A flat, oily protein surface offers a binder few pockets to fill, so side chains must match it in shape while accommodating any nearby charges. The site studied here, on lipid A deacylase from a Gammaproteobacteria bacterium, poses this problem: its strands are largely hydrophobic, with arginines at one edge. The binder is a helical protein of 66 residues that meets it through helices 1 and 3. All structures and binding outcomes below come from computation, not experiment.

Target sequence: MRPVSIWPHVMLCTILAVPTRALSGMTVALGADSHSHSDVHMVRLAIRRSWQRTWLADGDWYLSGHWAFELGAWSGNEGAAGSKTLVDAGAGAVVRLRRKASAEGGAIPFVEAGTGAYILSGTTIGGRELSSALQFGSHLGAGLLFGHGRRYELGWRFLHFSNARIEKPNDGFNFNLIYFGRRF

Starting binder: DDDDDDEFDEEEERRFIALAASLLELAADGNFEEALKKIREYLKNNPDDEDAKDLFQPFQALQAAQ

Folding the sequences together gives this model.
């Protein structure tokens, strides 16, 4: 059994929160690390605020972006020691290249890249050493905007955490995540 | 009141978001066949939910990519 039973309720409560004029959307993501010898799963909640400016608006695709404010919960298999949970909080920026909406409707594809800074509640999980509670996260992602008014997103994200160059170089922690979002 | 459409959409949206949350859980486990089955079962009980129909293509693509 995996410890994934609570995040549908977290997602529902988060999505049903009354949107404010300061927020442009909310997402829930979940997935697992991509390392062959660790078993760490995570769920991430994000709120975001879109930038008003866009670029490259002459073509069929344009650049946009948003600030993201994230909370994460990590669950790691510690072998004989059982399991361990970490939490994180962070903020970052995401730049997105997306196709312009057409009059015919349909799903709108996008790709994105982002970076941010995160504070973790601990420095070890899944038998790995992160060396620092301060981590920098970078991600690449791709997905679709869909639904009426294109109010929903479904996407994939590859998320990399590192402590930069501090102590003992670790290769970082990598996650593959699938996420669902609601745009305001 | 000008929120009447929002109230109607809220109930339908709550059901849809609950579906989406459970589908993400299945997808994270690699259970894409079960996810697609759940979409079909949801649509039997909610045939007017056009947003749920849009979920087939992404999950079919995920199933093919694994």
């Amino acid at each position: 059994m995996r410890p994934v039973s609570i995040w549908p309720h977290v997602m529902l409560c988060t999505i049903l929160a009354v949107p404010t004029r300061a927020l442009s959307g909310m997402t829930v993501a979940l997935g697992a690390d991509s390392h062959s010898h660790s078993d760490v799963h995570m769920v991430r909640l994000a709120i975001r605020r879109s930038w008003q400016r866009t670029w490259l608006a002459d073509g069929d695709w344009y650049l946009s972006g948003h600030w993201a404010f994230e909370l994460g919960a990590w669950s790691g298999n510690e072998g004989a020691a059982g399991s361990k949970t970490l939490v994180d909080a962070g903020a970052g920026a995401v730049v997105r290249l997306r196709r312009k909406a057409s009059a015919e409707g349909g799903a709108i594809p996008f790709v994105e890249a982002g970076t941010g800074a995160y504070i973790l509640s601990g420095t070890t999980i899944g038998g790995r050493e992160l060396s620092s509670a301060l981590q920098f996260g970078s991600h690449l992602g791709a997905g679709l905007l869909f639904g009426h008014g294109r109010r929903y997103e479904l996407g994939w994200r590859f998320l990399h955490f590192s402590n930069a160059r501090i102590e003992k170089p670790n290769d970082g922690f990598n996650f593959n995540l699938i996420y669902f979002g609601r745009r305001f | 009141d000008d929120d009447d459409d929002d109230e109607f959409d809220e109930e339908e949206e709550r059901r849809f978001i609950a579906l989406a949350a459970s589908l993400l859980e299945l997808a994270a486990d690699g259970n894409f066949e079960e996810a697609l089955k759940k979409i079909r079962e949801y649509l039997k009980n909610n045939p007017d939910d056009e947003d749920a129909k849009d979920l087939f293509q992404p999950f079919q693509a995920l199933q093919a990519a694994q």

Each mutant is built on and compared with the template, the best design up to that point.

## Mutant 1: F16S and E25K

In helix 1, Phe16 rests against the target's Phe146, Tyr152 and Phe180, while Glu25 touches its Val4 and Trp7. The mutant is predicted to associate far less readily than the template, with no reliable bound arrangement. Removing a ring from an aromatic cluster is a plausible cause, but the charge reversal may also contribute.

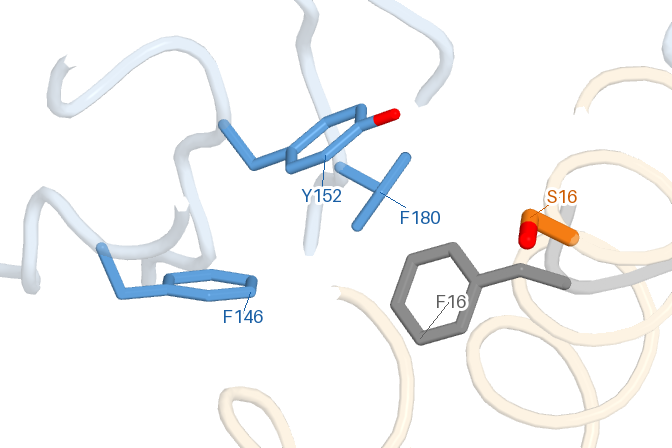
F16S beside target Phe146, Tyr152 and Phe180, with the old side chain gray, the new one orange and target residues blue. In every panel, a dashed line is a polar contact in that particular model; only those that persist from model to model count as bonds in the text.

## Mutant 2: P58L

Pro58, in helix 3, contacts the target's Leu144 and Leu154. The mutant is predicted to bind more strongly, and it becomes the template. Leu58 lies against target Phe146, and the binder's Ile17 and Asp51 gain contacts with target Phe180 and His148, respectively, although Ala28 and Asp54 lose contacts. Leucine likely helps by offering a larger nonpolar surface and restoring the backbone hydrogen bond that proline denies a helix.

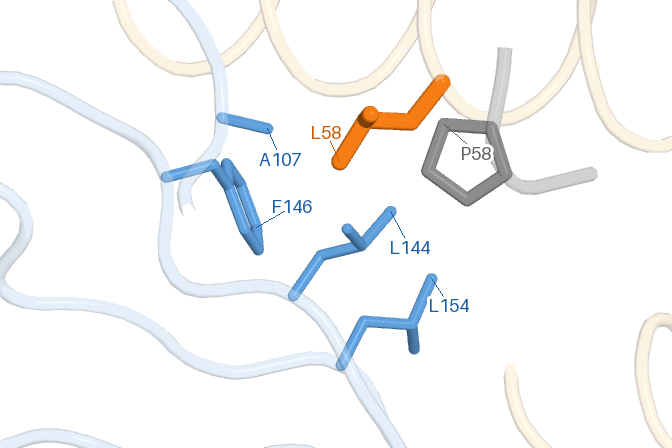
P58L with target Leu144, Phe146 and Leu154.

## Mutant 3: F16M and L24F

Both replacements fall in helix 1, where Phe16 meets the target's aromatic cluster and Leu24 spans its Val28, Leu30, Ile178, Tyr179 and Phe180. According to the model, the pair greatly diminishes binding. Met16 retains only target Phe146, whereas Phe24 keeps the leucine's partners and adds target Ala29. The binder shifts, and its Glu13 loses the salt bridge to target Arg182. Either replacement could be responsible.

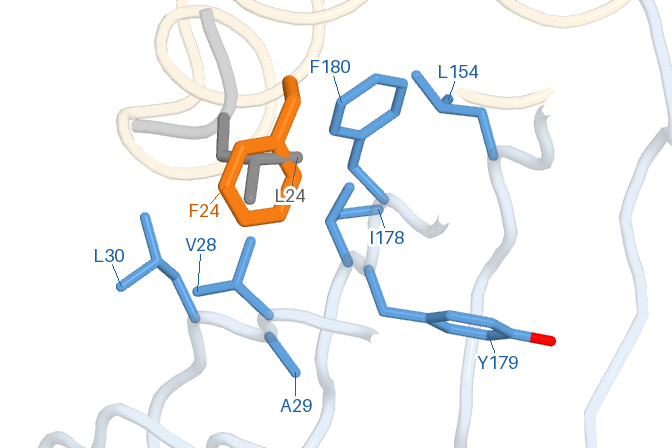
L24F among target Val28, Ala29, Leu30, Ile178, Tyr179 and Phe180.

## Mutant 4: D6R

Asp6, early in helix 1, makes no lasting contact with the target. Under D6R, predicted affinity holds roughly steady, and the template stays. Arg6 also finds no partner, which probably explains why reversing the charge matters so little. The binder's Glu13 packs less against target Arg182 but keeps its salt bridges.

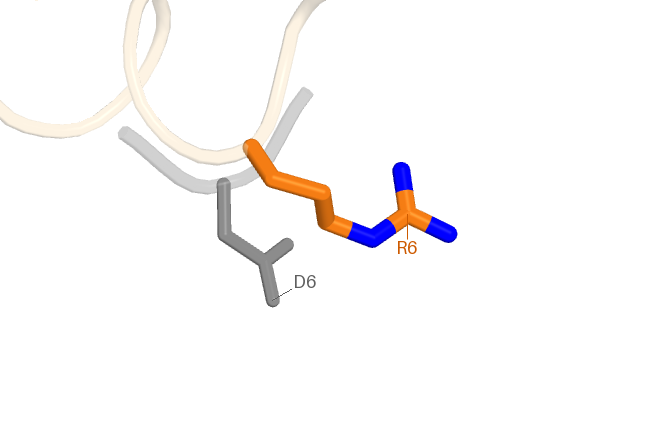
D6R, with the old binder laid onto the new pose and no target residue near enough to draw.

## Mutant 5: L55I and L58F

Leu55 and Leu58 of helix 3 both lean on the target's Phe146. The computed verdict is a severely impaired binder. Ile55 adds target Leu154, while Phe58 moves to target Ala142, Gly143, Leu144 and Gly155. The binder is displaced, and its Glu13 loses both salt bridges, to target Arg151 and Arg182. The new shapes may seat the helix differently, although their separate effects are unknown.

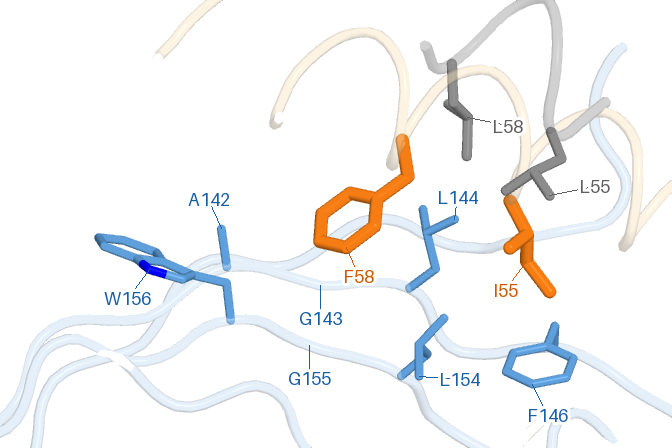
L55I and L58F near target Ala142, Gly143, Leu144, Phe146, Leu154 and Gly155.

## Mutant 6: E13Q

Glu13, in helix 1, pairs with the target's Arg151 and Arg182 and hydrogen-bonds to its Tyr152. With E13Q, the modelled binder appears to hold the target far less tightly, and no dependable pose emerges. Glutamine has nearly the same shape and can still hydrogen-bond, so the missing negative charge is the likely cause.

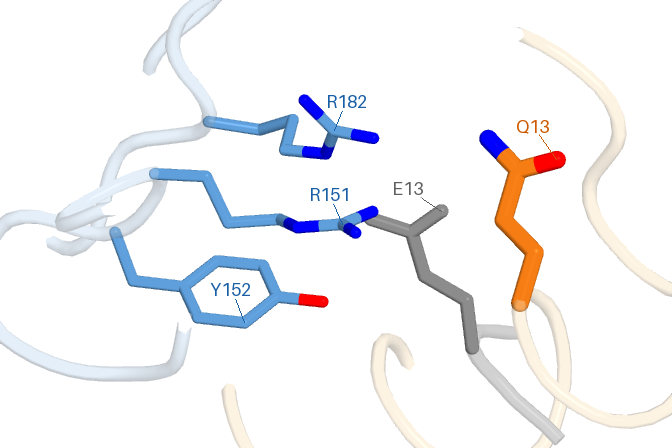
E13Q laid onto the earlier pose, with target Arg151, Tyr152 and Arg182.

## Mutant 7: D6R and A28S

In helix 1, Asp6 lies away from the target, and Ala28 only grazes its Leu30 and Ile178. The mutant is expected to associate more readily, and both replacements enter the template. Arg6 remains unpartnered, while Ser28 brushes the same residues plus target Gly31. Because D6R alone changes little, A28S is the likelier source of the gain, though such faint contacts do not explain it.

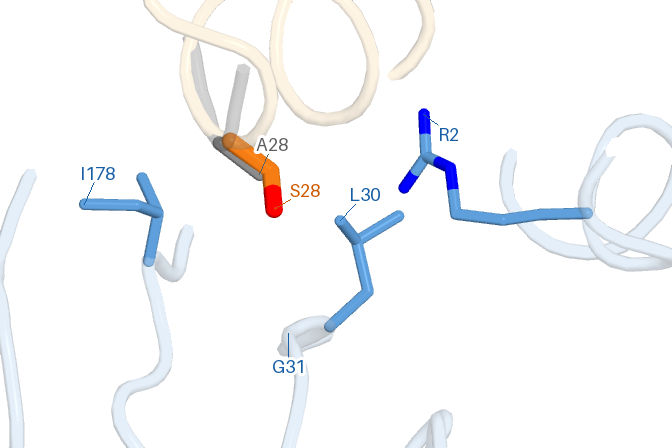
A28S near target Leu30, Gly31 and Ile178, with the old binder laid onto the new pose.

## Mutant 8: I17F

Ile17, in helix 1, touches the target's Leu12, Tyr152 and Phe180. This mutant is computed to bind much less strongly. Phe17 keeps both aromatic partners and trades target Leu12 for Arg182, while the binder's Glu13 loses its salt bridge to target Arg151. The larger ring may disturb the neighboring charge pairing.

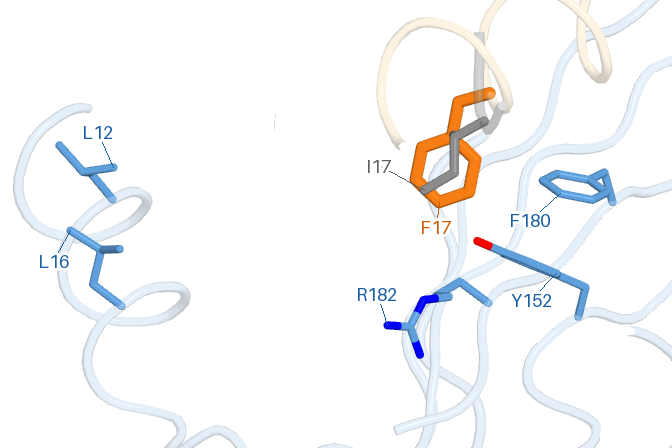
I17F with target Leu12, Tyr152, Phe180 and Arg182.

## Mutant 9: L62V

Leu62, late in helix 3, just reaches the target's Leu154. The calculation suggests that L62V diminishes binding. Val62 makes no persistent target contact. Valine is shorter and less suited to helices, so lost reach or a less stable helix end could account for the decline.

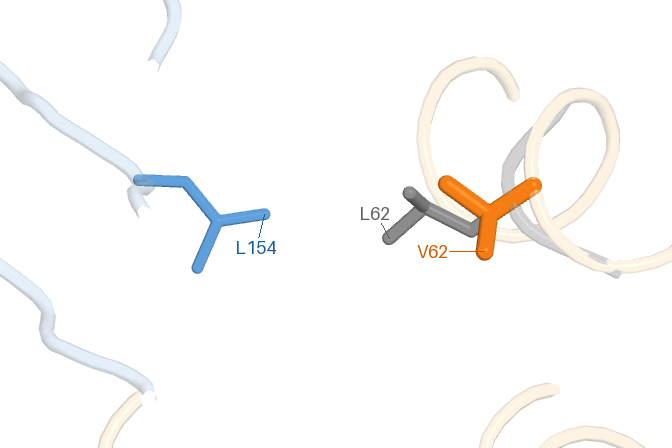
L62V beside target Leu154.

## Mutant 10: A21L

Ala21, midway along helix 1, contacts the target's Pro8. Under A21L, predicted affinity goes up, and the mutant becomes the template. Leu21 instead rests on target Val28, a strand residue also touched by the binder's Leu24. The longer side chain probably extends the buried nonpolar patch.

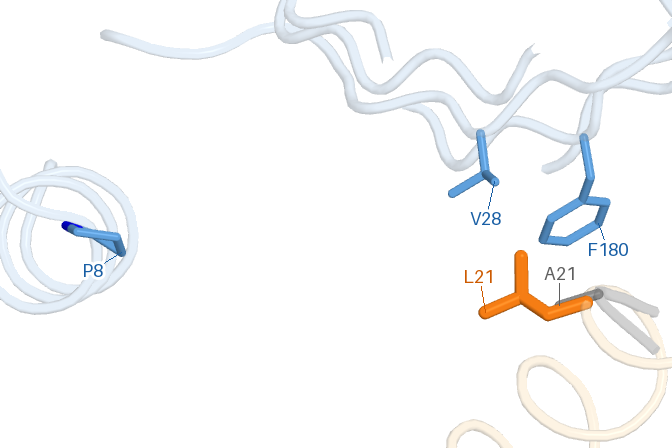
A21L with target Pro8, Val28 and Phe180.

## Mutant 11: L55F

Leu55, in helix 3, sits against the target's Phe146. The mutant is computed to be a badly impaired binder, and the model cannot place it with confidence. Phenylalanine preserves hydrophobicity, so its bulk and rigid shape are the more likely problem.

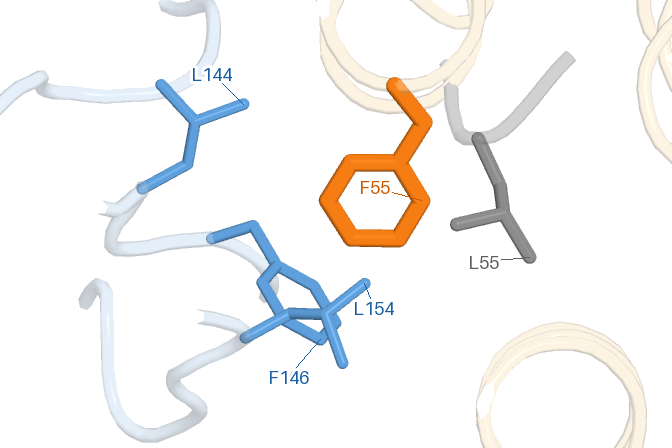
L55F near target Leu144, Phe146 and Leu154.

## Mutant 12: E13Q

In the current template, Glu13 still links the target's Arg151, Arg182 and Tyr152. With E13Q, predicted binding is again far weaker, and no trustworthy pose is found. The replacements adopted since mutant 6 apparently cannot compensate for the lost charge.

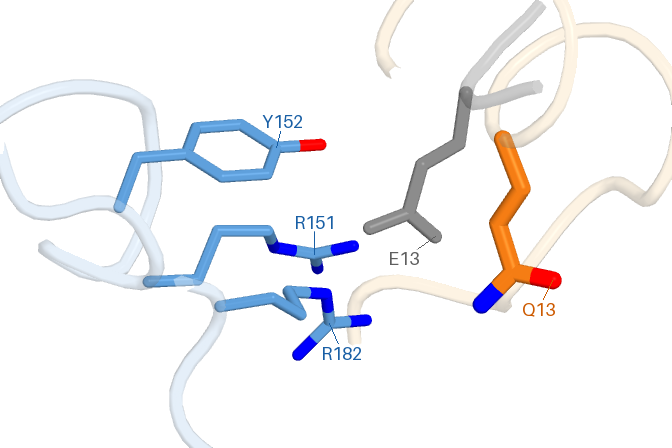
E13Q laid onto the preceding design's pose, beside target Arg151, Tyr152 and Arg182.

## Mutant 13: E7A

Glu7, near the start of helix 1, has no regular partner on the target. The mutant is predicted to associate about as readily as the template and is not carried forward. Ala7 likewise stays clear of the target, suggesting that this charge contributes little to the interface.

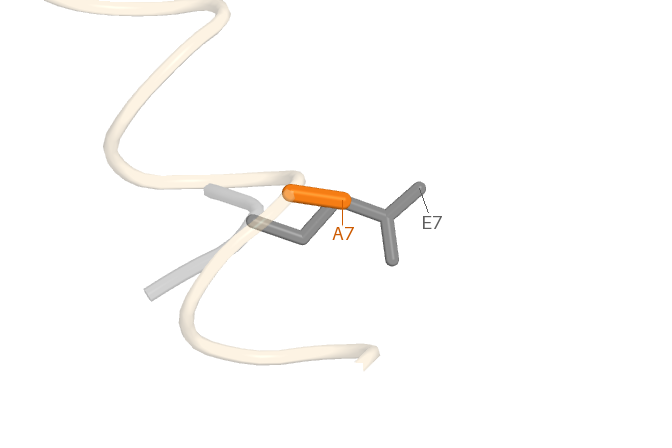
E7A, with the old binder laid onto the new pose and no target residue within drawing range.

## Mutant 14: S28E

Ser28, in helix 1, lightly touches the target's Leu30, Gly31 and Ile178. The mutant is expected to bind about as strongly, so serine stays. Glu28 makes firmer contact with target Leu30 and Gly31 but forms no salt bridge. This peripheral position probably leaves room for a polar group to face outward.

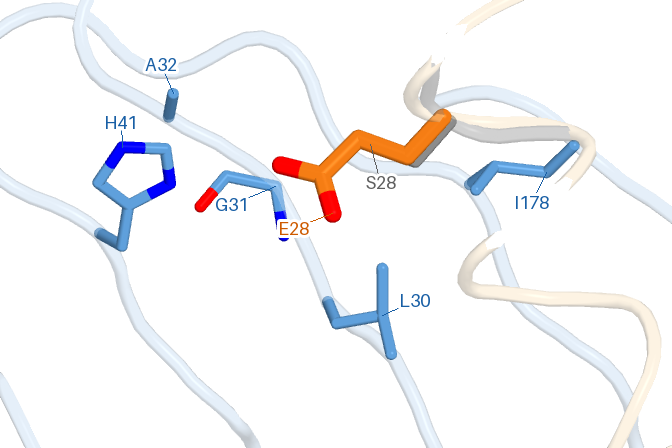
S28E near target Leu30, Gly31 and Ile178, with the old binder laid onto the new pose.

## Mutant 15: E7P and L55F

Glu7 of helix 1 is off the interface, while Leu55 of helix 3 contacts the target's Phe146. The model indicates that the pair sharply diminishes binding. Pro7 touches nothing on the target, Phe55 meets its Phe146 and Leu154, and the binder's Leu58 gains target Leu144. These added contacts do not explain the decline. L55F is the likely cause, given its effect alone, although proline could also disturb helix 1.

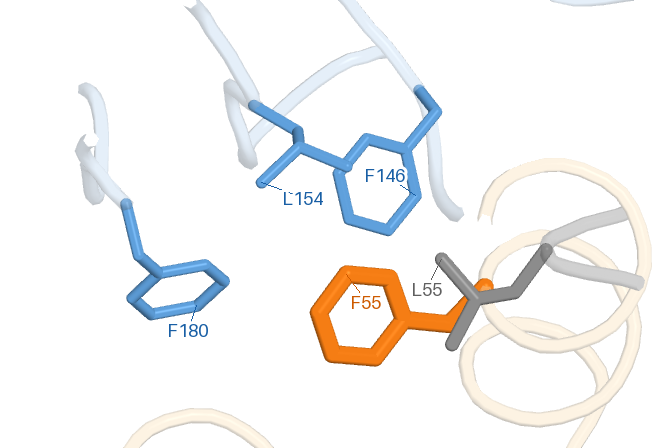
L55F with target Phe146, Leu154 and Phe180.

## The resulting design

The best design is mutant 10, which carries D6R, A21L, A28S and P58L. It is predicted to bind far better than the starting binder, with a confidently modelled interface.

Final binder: DDDDDREFDEEEERRFIALALSLLELASDGNFEEALKKIREYLKNNPDDEDAKDLFQLFQALQAAQ

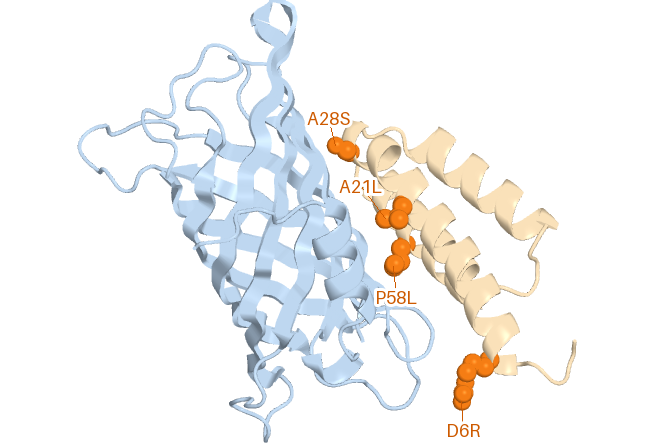
The final complex, with the target pale blue, the binder pale orange and the side chains that differ from the start as orange spheres.

The predictions favor a negative charge at binder position 13, facing the target's Arg151 and Arg182. Beside it, the preferred design keeps Phe16 in the target's aromatic cluster and Leu24 across the strands, although neither is tested alone. Asp51 adds hydrogen bonds to target His148, and Phe59 covers target Leu154.

Elsewhere, the predictions favor aliphatic side chains: isoleucine at 17, leucine at 21 against target Val28, leucines at 55 and 58 against target Phe146, and leucine at 62. Position 28 accepts serine or glutamate, while positions 6 and 7 tolerate arginine and alanine, respectively. The changes to avoid are neutralizing Glu13, shortening Leu62 to valine and placing phenylalanine at 17 or 55. In these models, added bulk is a poor trade when it costs the binder its salt bridges.